# Side-chain changes in a nanobody directed at an OmpA-like domain

The nanobody (VHH) covered a largely helical surface of its target, an OmpA-like domain-containing protein from unclassified Campylobacteraceae. Aromatic and aliphatic side chains lay there beside a cluster of lysines, bordered by acidic residues, a strand valine and a loop tyrosine. All structures and binding outcomes described here came from prediction, and none was measured.

Target sequence: MGTLLLSALLAGCAQKAPEVETAPPQPQVKAVDTGVNTMQEGQESVGYATVDDRIAAISKELQSIYFDTDKYNIRPSEEEKIQSDAVILNGDLAKDLNIKIEGNCDEWGTDEYNYALGLKRAKSVKDALNISGVEESRMTVVSYGESKPVCTEHNPDCWQENRRADIKLFPANL

Starting nanobody sequence: QVQLQESGGGLVQAGGSLRLSCAASGSISSDNVMGWYRQAPGKQREFVAISYLTYTRSAGSVKGRFTISRDNAKNTVYLQMNSLEPEDTAVYYCNVYRSGRDYWGQGTQVTVSA

Structure prediction before any mutation:
Amino acid sequence: MGTLLLSALLAGCAQKAPEVETAPPQPQVKAVDTGVNTMQEGQESVGYATVDDRIAAISKELQSIYFDTDKYNIRPSEEEKIQSDAVILNGDLAKDLNIKIEGNCDEWGTDEYNYALGLKRAKSVKDALNISGVEESRMTVVSYGESKPVCTEHNPDCWQENRRADIKLFPANL
Amino acid sequence: QVQLQESGGGLVQAGGSLRLSCAASGSISSDNVMGWYRQAPGKQREFVAISYLTYTRSAGSVKGRFTISRDNAKNTVYLQMNSLEPEDTAVYYCNVYRSGRDYWGQGTQVTVSA
């Protein structure tokens, strides 16, 4: 009871800055030209009209990874999601796609602190996916800090929804 | 495993400058997340600055005064601290996050006298 409340309150409230900076541009890590053949051939053979339709379908099966306040470790309860996502990402429908891992935070803390926290959250997921067999070169990390909430209510359930990393797909030639 | 050693701390008068260095025992790459944190007596450890690839951010309390940089060829990360204030007095810790793990240095004391 007290330990969880103390950890959340103390760690999350280090600073609040009025300055708002957008998330920095993510590093543009594109697959080399060799990915183009595979992507185009795979798209047509799998029954989707466009690569965007295929990405949308796969994305419904991918699961976000959730974190405790001020934490960026993969909780034991989330490890099965990593394994499931890795299987999907290495499947025939997805293996020619590149991956963007987006780190996110709830509203507590300064923009700069939350940018750093989101970076570590996304990096933690990238590293876990790599251990599960997803090639590092396919994955790019980005942090949005608190700037892209999925829930805007001011309550603990909503803050938990924002403490997450999302896995997005894009074609190798973007 | 990565071992980190900070250096460059010490006593400095307010308004002065220091440059902290953090040498890593193992190879580090631009895909490692590197940072500086500090802990003042009686306070929790707080974020100071972070570097990933070419991107950096600093805490609002040190924005414009402290700059993180890195030299991956030398396996070293730096913190340039300018316009130091007594409130900057703390133990400064280097951090590297790689392969799902945090690595921390032992810390270096920075003391800013009025």
């Amino acid at each position: 009871m007290g330990t969880l409340l103390l950890s959340a309150l103390l760690a999350g409230c280090a600073q609040k800055a009025p300055e708002v900076e957008t998330a920095p541009p993510q590093p543009q890590v594109k697959a080399v030209d060799t990915g183009v053949n595979t992507m185009q051939e795979g798209q047509e053979s799998v029954g989707y009209a466009t690569v965007d339709d295929r990405i949308a379908a796969i994305s419904k099966e991918l699961q976000s990874i959730y974190f405790d306040t001020d934490k960026y470790n993969i909780r034991p309860s989330e490890e099965e999601k990593i394994q499931s996502d890795a299987v999907i990402l290495n499947g025939d429908l997805a293996k020619d796609l590149n991956i963007k891992i987006e780190g996110n935070c709830d509203e507590w803390g300064t923009d700069e602190y939350n940018y750093a926290l989101g970076l570590k959250r996304a990096k933690s997921v990238k590293d876990a996916l790599n251990i599960s067999g997803v090639e590092e070169s396919r994955m790019t990390v980005v942090s949005y800090g608190e700037s892209k909430p999925v829930c805007t209510e001011h309550n603990p359930d909503c803050w938990q929804e924002n403490r997450r990393a999302d896995i997005k797909l894009f074609p190798a030639n973007l | 495993q990565v071992q980190l050693q900070e250096s460059g701390g010490g006593l400095v008068q307010a308004g002065g400058s220091l440059r902290l260095s953090c040498a890593a025992s193992g190879s580090i790459s631009s895909d490692n997340v590197m940072g500086w944190y500090r802990q003042a007596p009686g306070k929790q450890r707080e974020f100071v600055a972070i570097s990933y690839l070419t991107y950096t951010r600093s805490a609002g309390s040190v924005k414009g005064r402290f700059t993180i940089s890195r030299d991956n060829a030398k396996n070293t990360v730096y913190l340039q601290m300018n316009s130091l204030e007594p409130e900057d007095t703390a133990v400064y810790y280097c951090n590297v996050y790689r392969s799902g793990r945090d690595y921390w240095g032992q810390g270096t004391q920075v003391t800013v006298s009025a």

Residues were numbered sequentially along each chain, without an antibody numbering scheme. Initially, the binder's CDR2 lay against target Tyr115, Leu119 and Val141, CDR1 met target Lys120, Lys123 and Lys126, and CDR3 reached from target Tyr72 to Asp127. Each design made one change to the baseline, meaning the best design up to that point.

## CDR1 and the helical lysines

In the D31E variant, the predicted interaction with the target was greatly weakened. Binder Asp31 had formed salt bridges with target Lys123 and Lys126, plus a backbone hydrogen bond to Lys123, while lying near the like-charged target Glu136. The variant could not be placed reliably. Because glutamate keeps the charge but adds a methylene, the result suggested that side-chain reach mattered here.

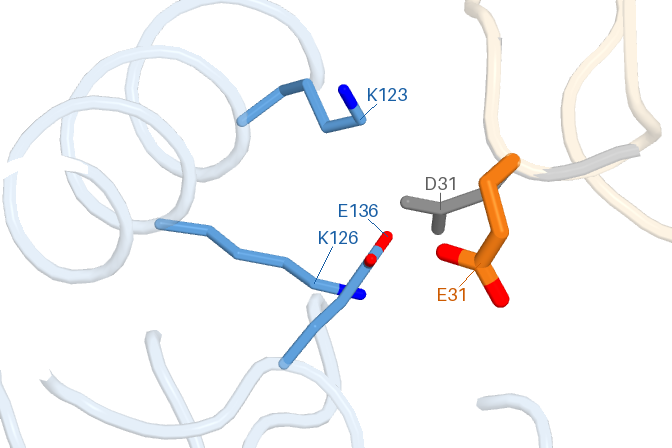
D31E overlaid on the earlier pose near target Lys123, Lys126 and Glu136, with the old side chain gray, the new one orange and target residues blue. Only one of the repeated predictions is pictured each time, with dashes for its possible hydrogen bonds; the description keeps to bonds found in a majority of the models.

The V33I change raised predicted affinity. Binder Val33 had rested against target Lys120 and Lys123, and isoleucine retained these contacts while also reaching Leu119. Its extra carbon probably filled space beside the leucine and the aliphatic stems of the lysines. V33I entered the baseline.

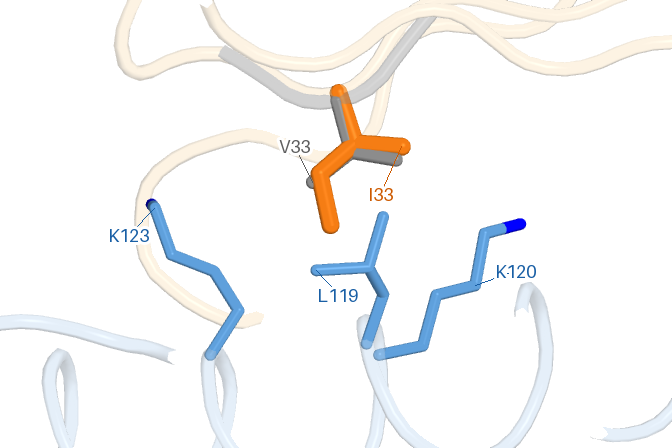
V33I with target Leu119, Lys120 and Lys123, the old binder overlaid on the new pose.

## CDR2 and CDR1 across the helix and strand

Set against this baseline, Y52R was predicted to be a far weaker binder. Binder Tyr52, in CDR2, had packed against target Leu119 and Val141, whereas the arginine variant yielded no dependable pose. A flexible cation was presumably a poor substitute for a ring on a nonpolar patch flanked by lysines.

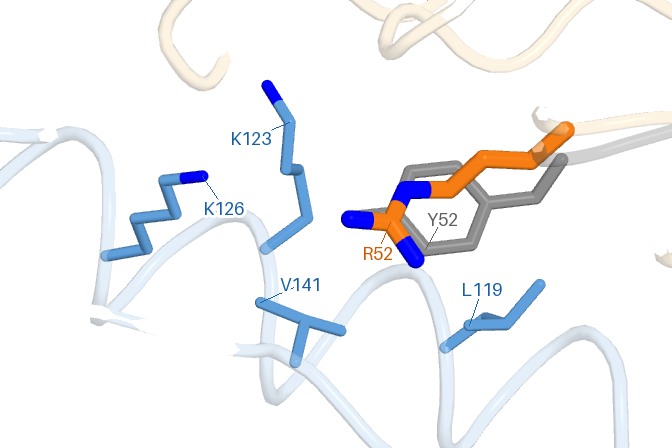
Y52R overlaid on the earlier pose, with target Leu119, Lys123, Lys126 and Val141.

In the Y55R variant, the modelled interaction was strengthened. Binder Tyr55, also in CDR2, had only grazed target Tyr115. Arginine instead formed a hydrogen bond to the backbone of target Val141, and the pose shifted. Its length and hydrogen-bond donors appeared to suit the strand, and Y55R was carried forward alongside V33I.

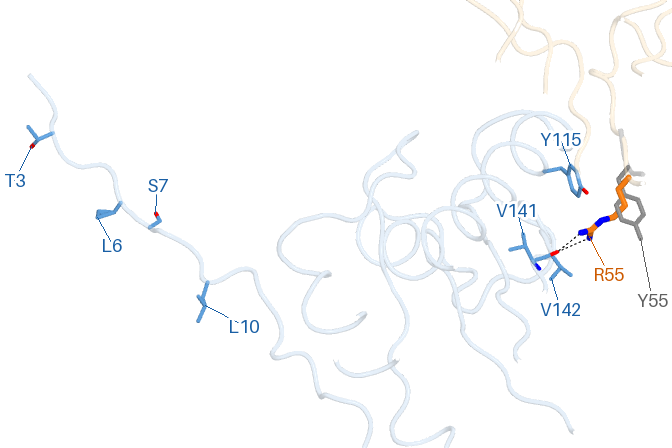
Y55R with nearby target residues, including Tyr115, Val141 and Val142.

The D31Q change sharply lowered predicted affinity. Binder Asp31 had still been paired with target Lys123 and Lys126, and no reliable complex emerged with glutamine, which cannot form those salt bridges. Together with D31E, this pointed to a preference for a short acidic side chain, despite the nearby target Asp127 and Glu136.

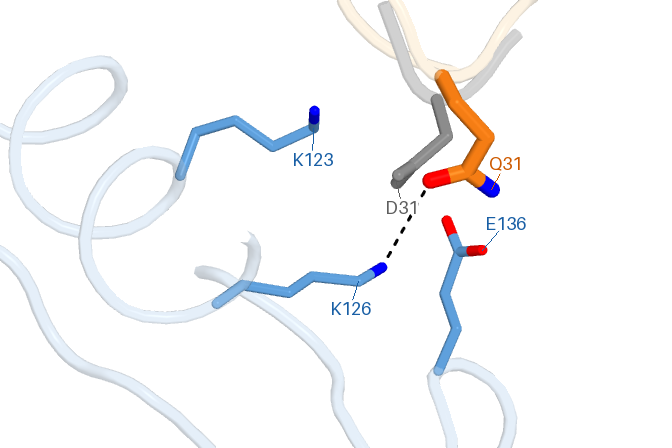
D31Q with target Lys123, Lys126 and Glu136.

Compared with the baseline, Y52D was a much weaker binder in the prediction. Binder Tyr52 had lain against target Leu119, Lys123 and Val141, but aspartate only brushed Leu119 and Val141. In the shifted pose, binder Tyr97 gained a hydrogen bond to target Ser124, and binder Asp31 was no longer close to target Asp127. However, binder Lys63 lost its salt bridge to target Glu112, and binder Gly100 its backbone hydrogen bond to Asp127. A charge complementary to the lysines apparently could not replace the ring's packing.

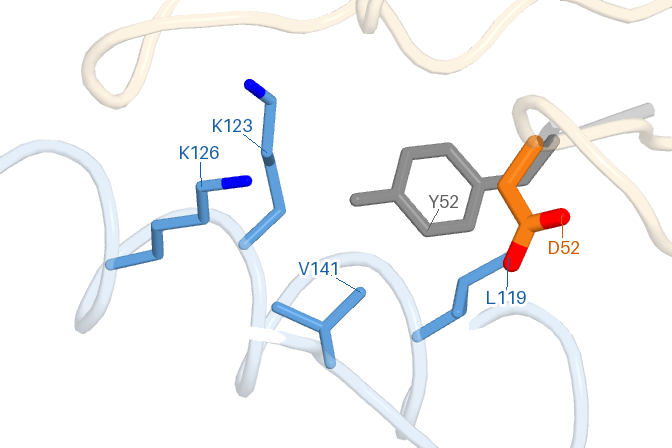
Y52D with target Leu119, Lys123, Lys126 and Val141.

In the I33W variant, the computed interaction was severely weakened. Binder Ile33 had fitted against target Leu119, Lys120 and Lys123, and tryptophan left the nanobody's placement uncertain. The space that accommodated isoleucine was probably too small for an indole.

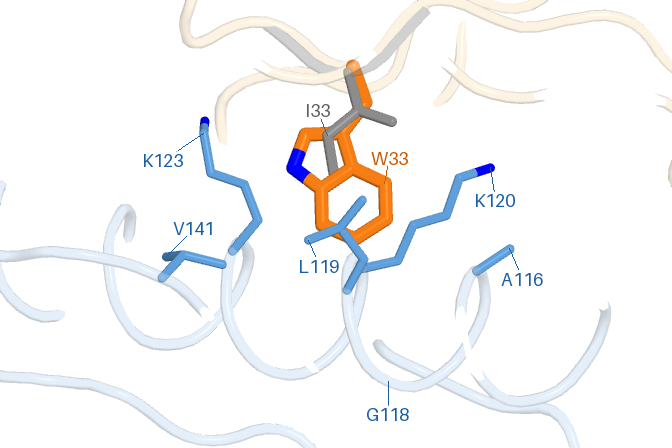
I33W overlaid on the earlier pose, with target residues including Leu119, Lys120 and Lys123.

## CDR2 and CDR3 around the target tyrosines

The effect of R57W was a large fall in predicted affinity. Binder Arg57, in CDR2, had packed against target Tyr115. Tryptophan kept that contact, added a hydrogen bond to Tyr115 and reached target Leu119. The pose moved, however, separating binder Ile50 from Tyr115 and breaking the salt bridge between binder Lys63 and target Glu112. Accommodating the bulky ring may have cost more than its local contacts returned.

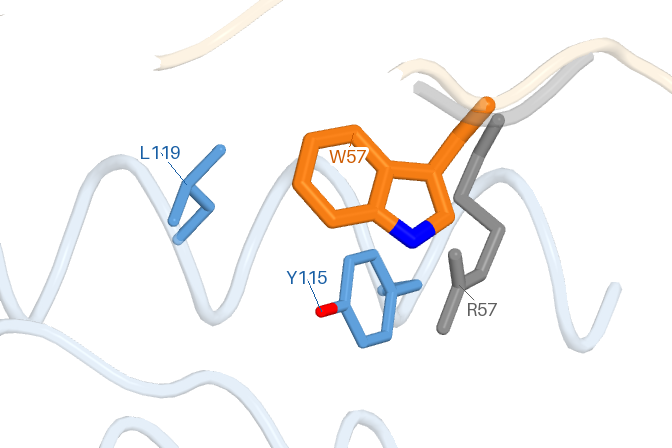
R57W with target Tyr115 and Leu119.

Relative to the baseline, Y97E was predicted to be a weaker binder. Binder Tyr97, in CDR3, had contacted target Tyr72, Lys120, Lys123 and Ser124. Glutamate kept only the Tyr72 and Lys123 packing, forming a salt bridge with the latter but approaching the like-charged target Asp127. As the pose shifted, backbone hydrogen bonds appeared from binder Gly60 to target Glu112 and from binder Asp102 to Tyr72. Binder Ile50, Lys63 and Gly100 lost their respective contacts with target Leu119, Glu112 and Asp127. The new polar contacts seemed insufficient to offset these losses.

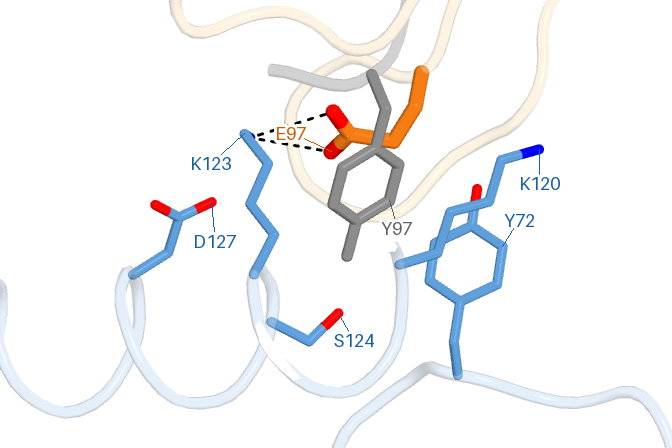
Y97E with target Tyr72, Lys120, Lys123, Ser124 and Asp127.

In the R55L variant, the predicted interaction was weakened. Leucine could not reproduce the hydrogen bond from binder Arg55 to the target Val141 backbone and, like the original tyrosine, merely skimmed target Tyr115. The salt bridge from binder Lys63 to target Glu112 also disappeared. This supported the inference that arginine helped by reaching the strand.

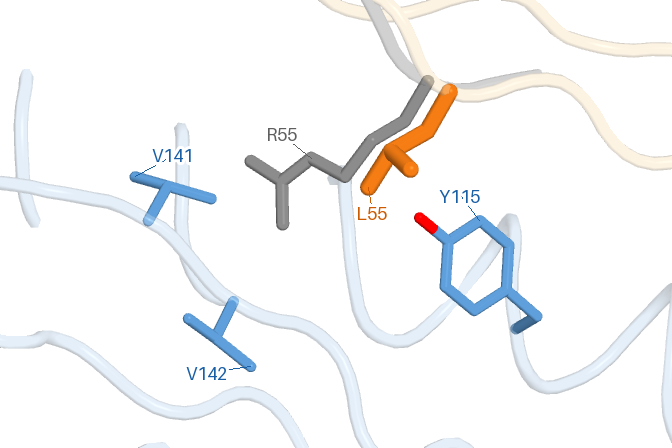
R55L with target Tyr115, Val141 and Val142.

## The patch around target Leu119

The I50L change greatly lowered computed affinity. At this CDR2 position, both isomers packed against target Tyr115, Ala116 and Leu119, and the variant also gained a hydrogen bond from binder Tyr97 to target Ser124. The contacts did not explain the loss.

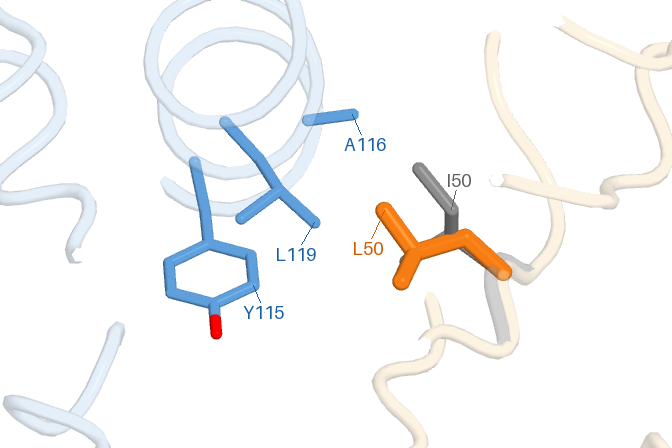
I50L with target Tyr115, Ala116 and Leu119, the old binder overlaid on the new pose.

Set against the baseline, Y52W was expected to bind far more weakly. Binder Tyr52 had covered target Leu119, Lys123 and Val141, but tryptophan gave no trustworthy arrangement of the complex. Aromatic character alone therefore seemed insufficient, perhaps because the larger ring did not fit between helix and strand.

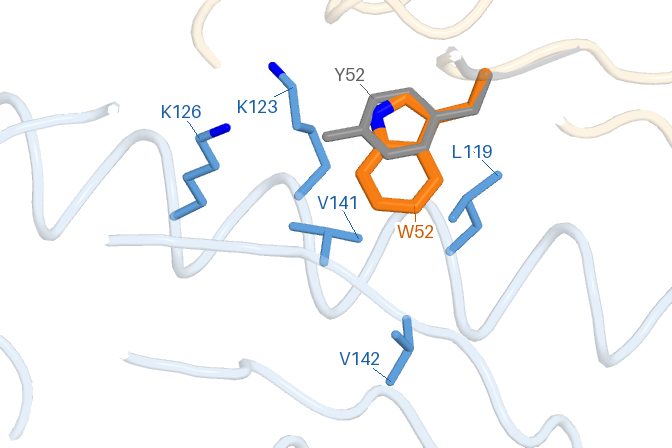
Y52W overlaid on the earlier pose, with target residues including Leu119, Lys123 and Val141.

In the I33P variant, the modelled interaction was greatly weakened. Binder Ile33 had lain on target Leu119, Lys120 and Lys123, whereas the proline variant could not be positioned with confidence. Proline has less reach, lacks a backbone amide hydrogen and restricts the main chain, any of which might have disturbed this contact.

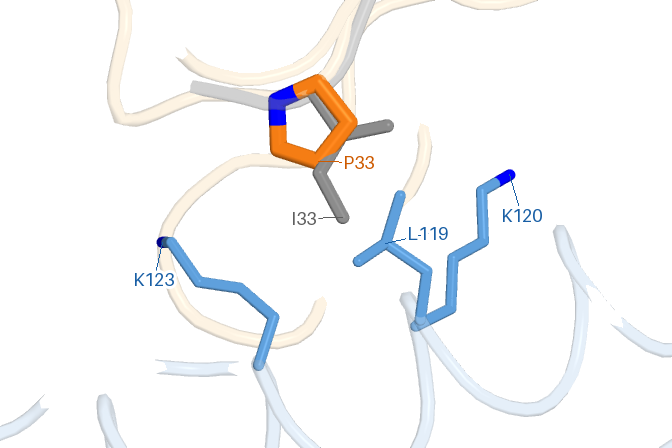
I33P overlaid on the earlier pose, with target Leu119, Lys120 and Lys123.

## CDR2 and CDR3 along the helix

The S58E change increased predicted affinity. At this CDR2 position, serine and glutamate alike made only marginal contact with target Glu112, so the contacts offered no explanation for the gain. S58E joined V33I and Y55R in the baseline.

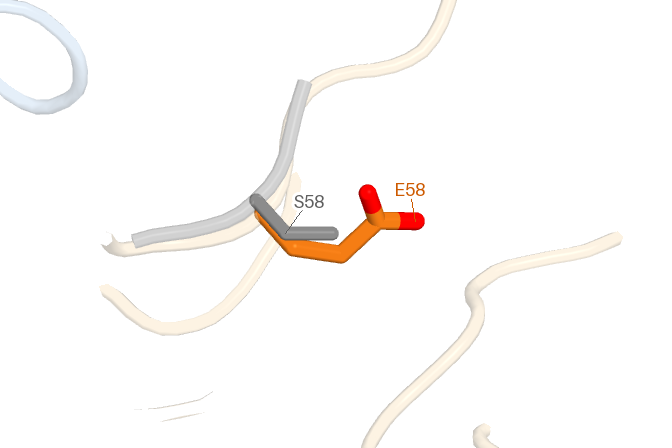
S58E, with no target residue close enough to be drawn.

Against the updated baseline, Y52G was predicted to be a far weaker binder. Glycine removed the side chain through which binder Tyr52 had met target Leu119, Lys123 and Val141, and no reliable pose resulted. With the arginine, aspartate and tryptophan designs, this suggested that the site favored an uncharged ring of about tyrosine's size.

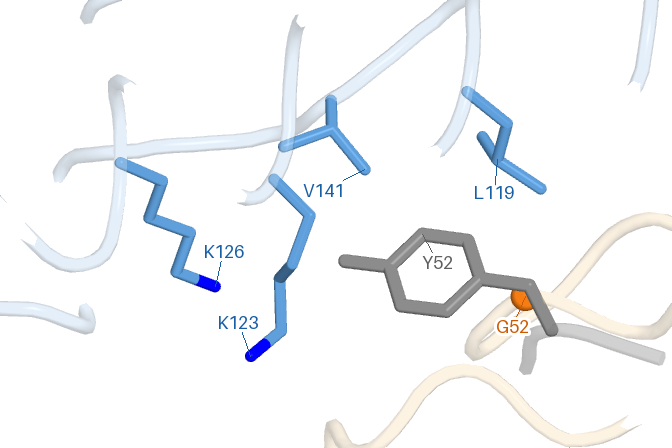
Y52G with target Leu119, Lys123, Lys126 and Val141.

In the Y97F variant, the predicted interaction was strengthened. Binder Phe97 preserved the tyrosine's packing against target Tyr72, Lys120, Lys123 and Ser124. The hydrogen bond to Ser124 seen in the starting design was already absent from the baseline, so removing the hydroxyl may have spared the cost of burying an unpaired polar group. Y97F was retained.

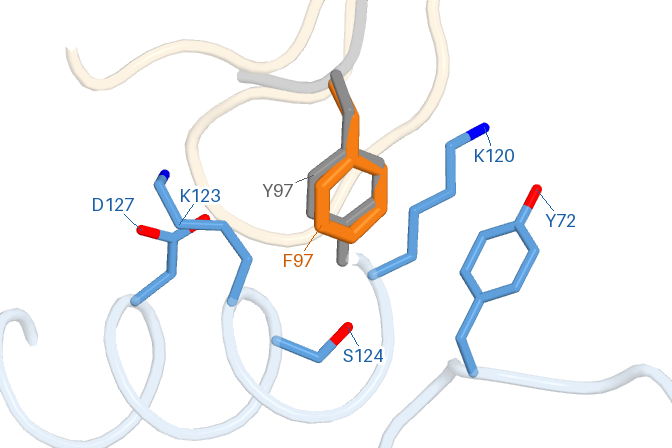
Y97F with target Tyr72, Lys120, Lys123, Ser124 and Asp127.

## The interface as a whole

The best design combined V33I, Y55R, S58E and Y97F. It was predicted to bind far better than the starting nanobody, and its interface was modelled with confidence.

Final nanobody sequence: QVQLQESGGGLVQAGGSLRLSCAASGSISSDNIMGWYRQAPGKQREFVAISYLTRTREAGSVKGRFTISRDNAKNTVYLQMNSLEPEDTAVYYCNVFRSGRDYWGQGTQVTVSA

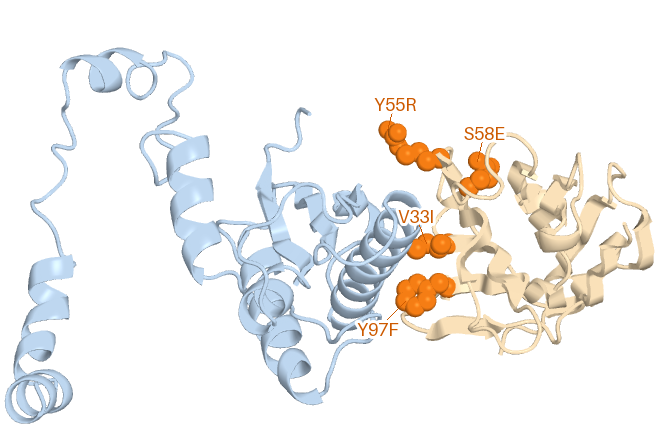
The final complex, with the target pale blue, the binder pale orange and side chains that differ from the start as orange spheres.

The predictions favored closely fitted packing along the target helix from Tyr115 to Ser124. On the binder, this meant isoleucine at positions 33 and 50, tyrosine at 52, arginine at 57 and phenylalanine at 97, with a short aspartate at 31 facing target Lys123 and Lys126. Binder Arg55 and Glu58 were also favored, although neither was among the main contacts of the final model.

Other binder residues contributed contacts but were never varied. Tyr37, Asn95 and Asp102 made polar contacts with target Lys120, the Ser99 and Gly100 backbones bonded to target Asp127, and Phe47 lay on target Glu112, Tyr113 and Ala116.

In the binder, the predictions disfavored tryptophan at 33, 52 or 57, proline at 33, glycine at 52, leucine at 55, and charged replacements for the rings at 52 and 97. Even the conservative D31E and I50L changes carried large predicted penalties, suggesting that this surface called for particular side-chain shapes as well as complementary chemistry.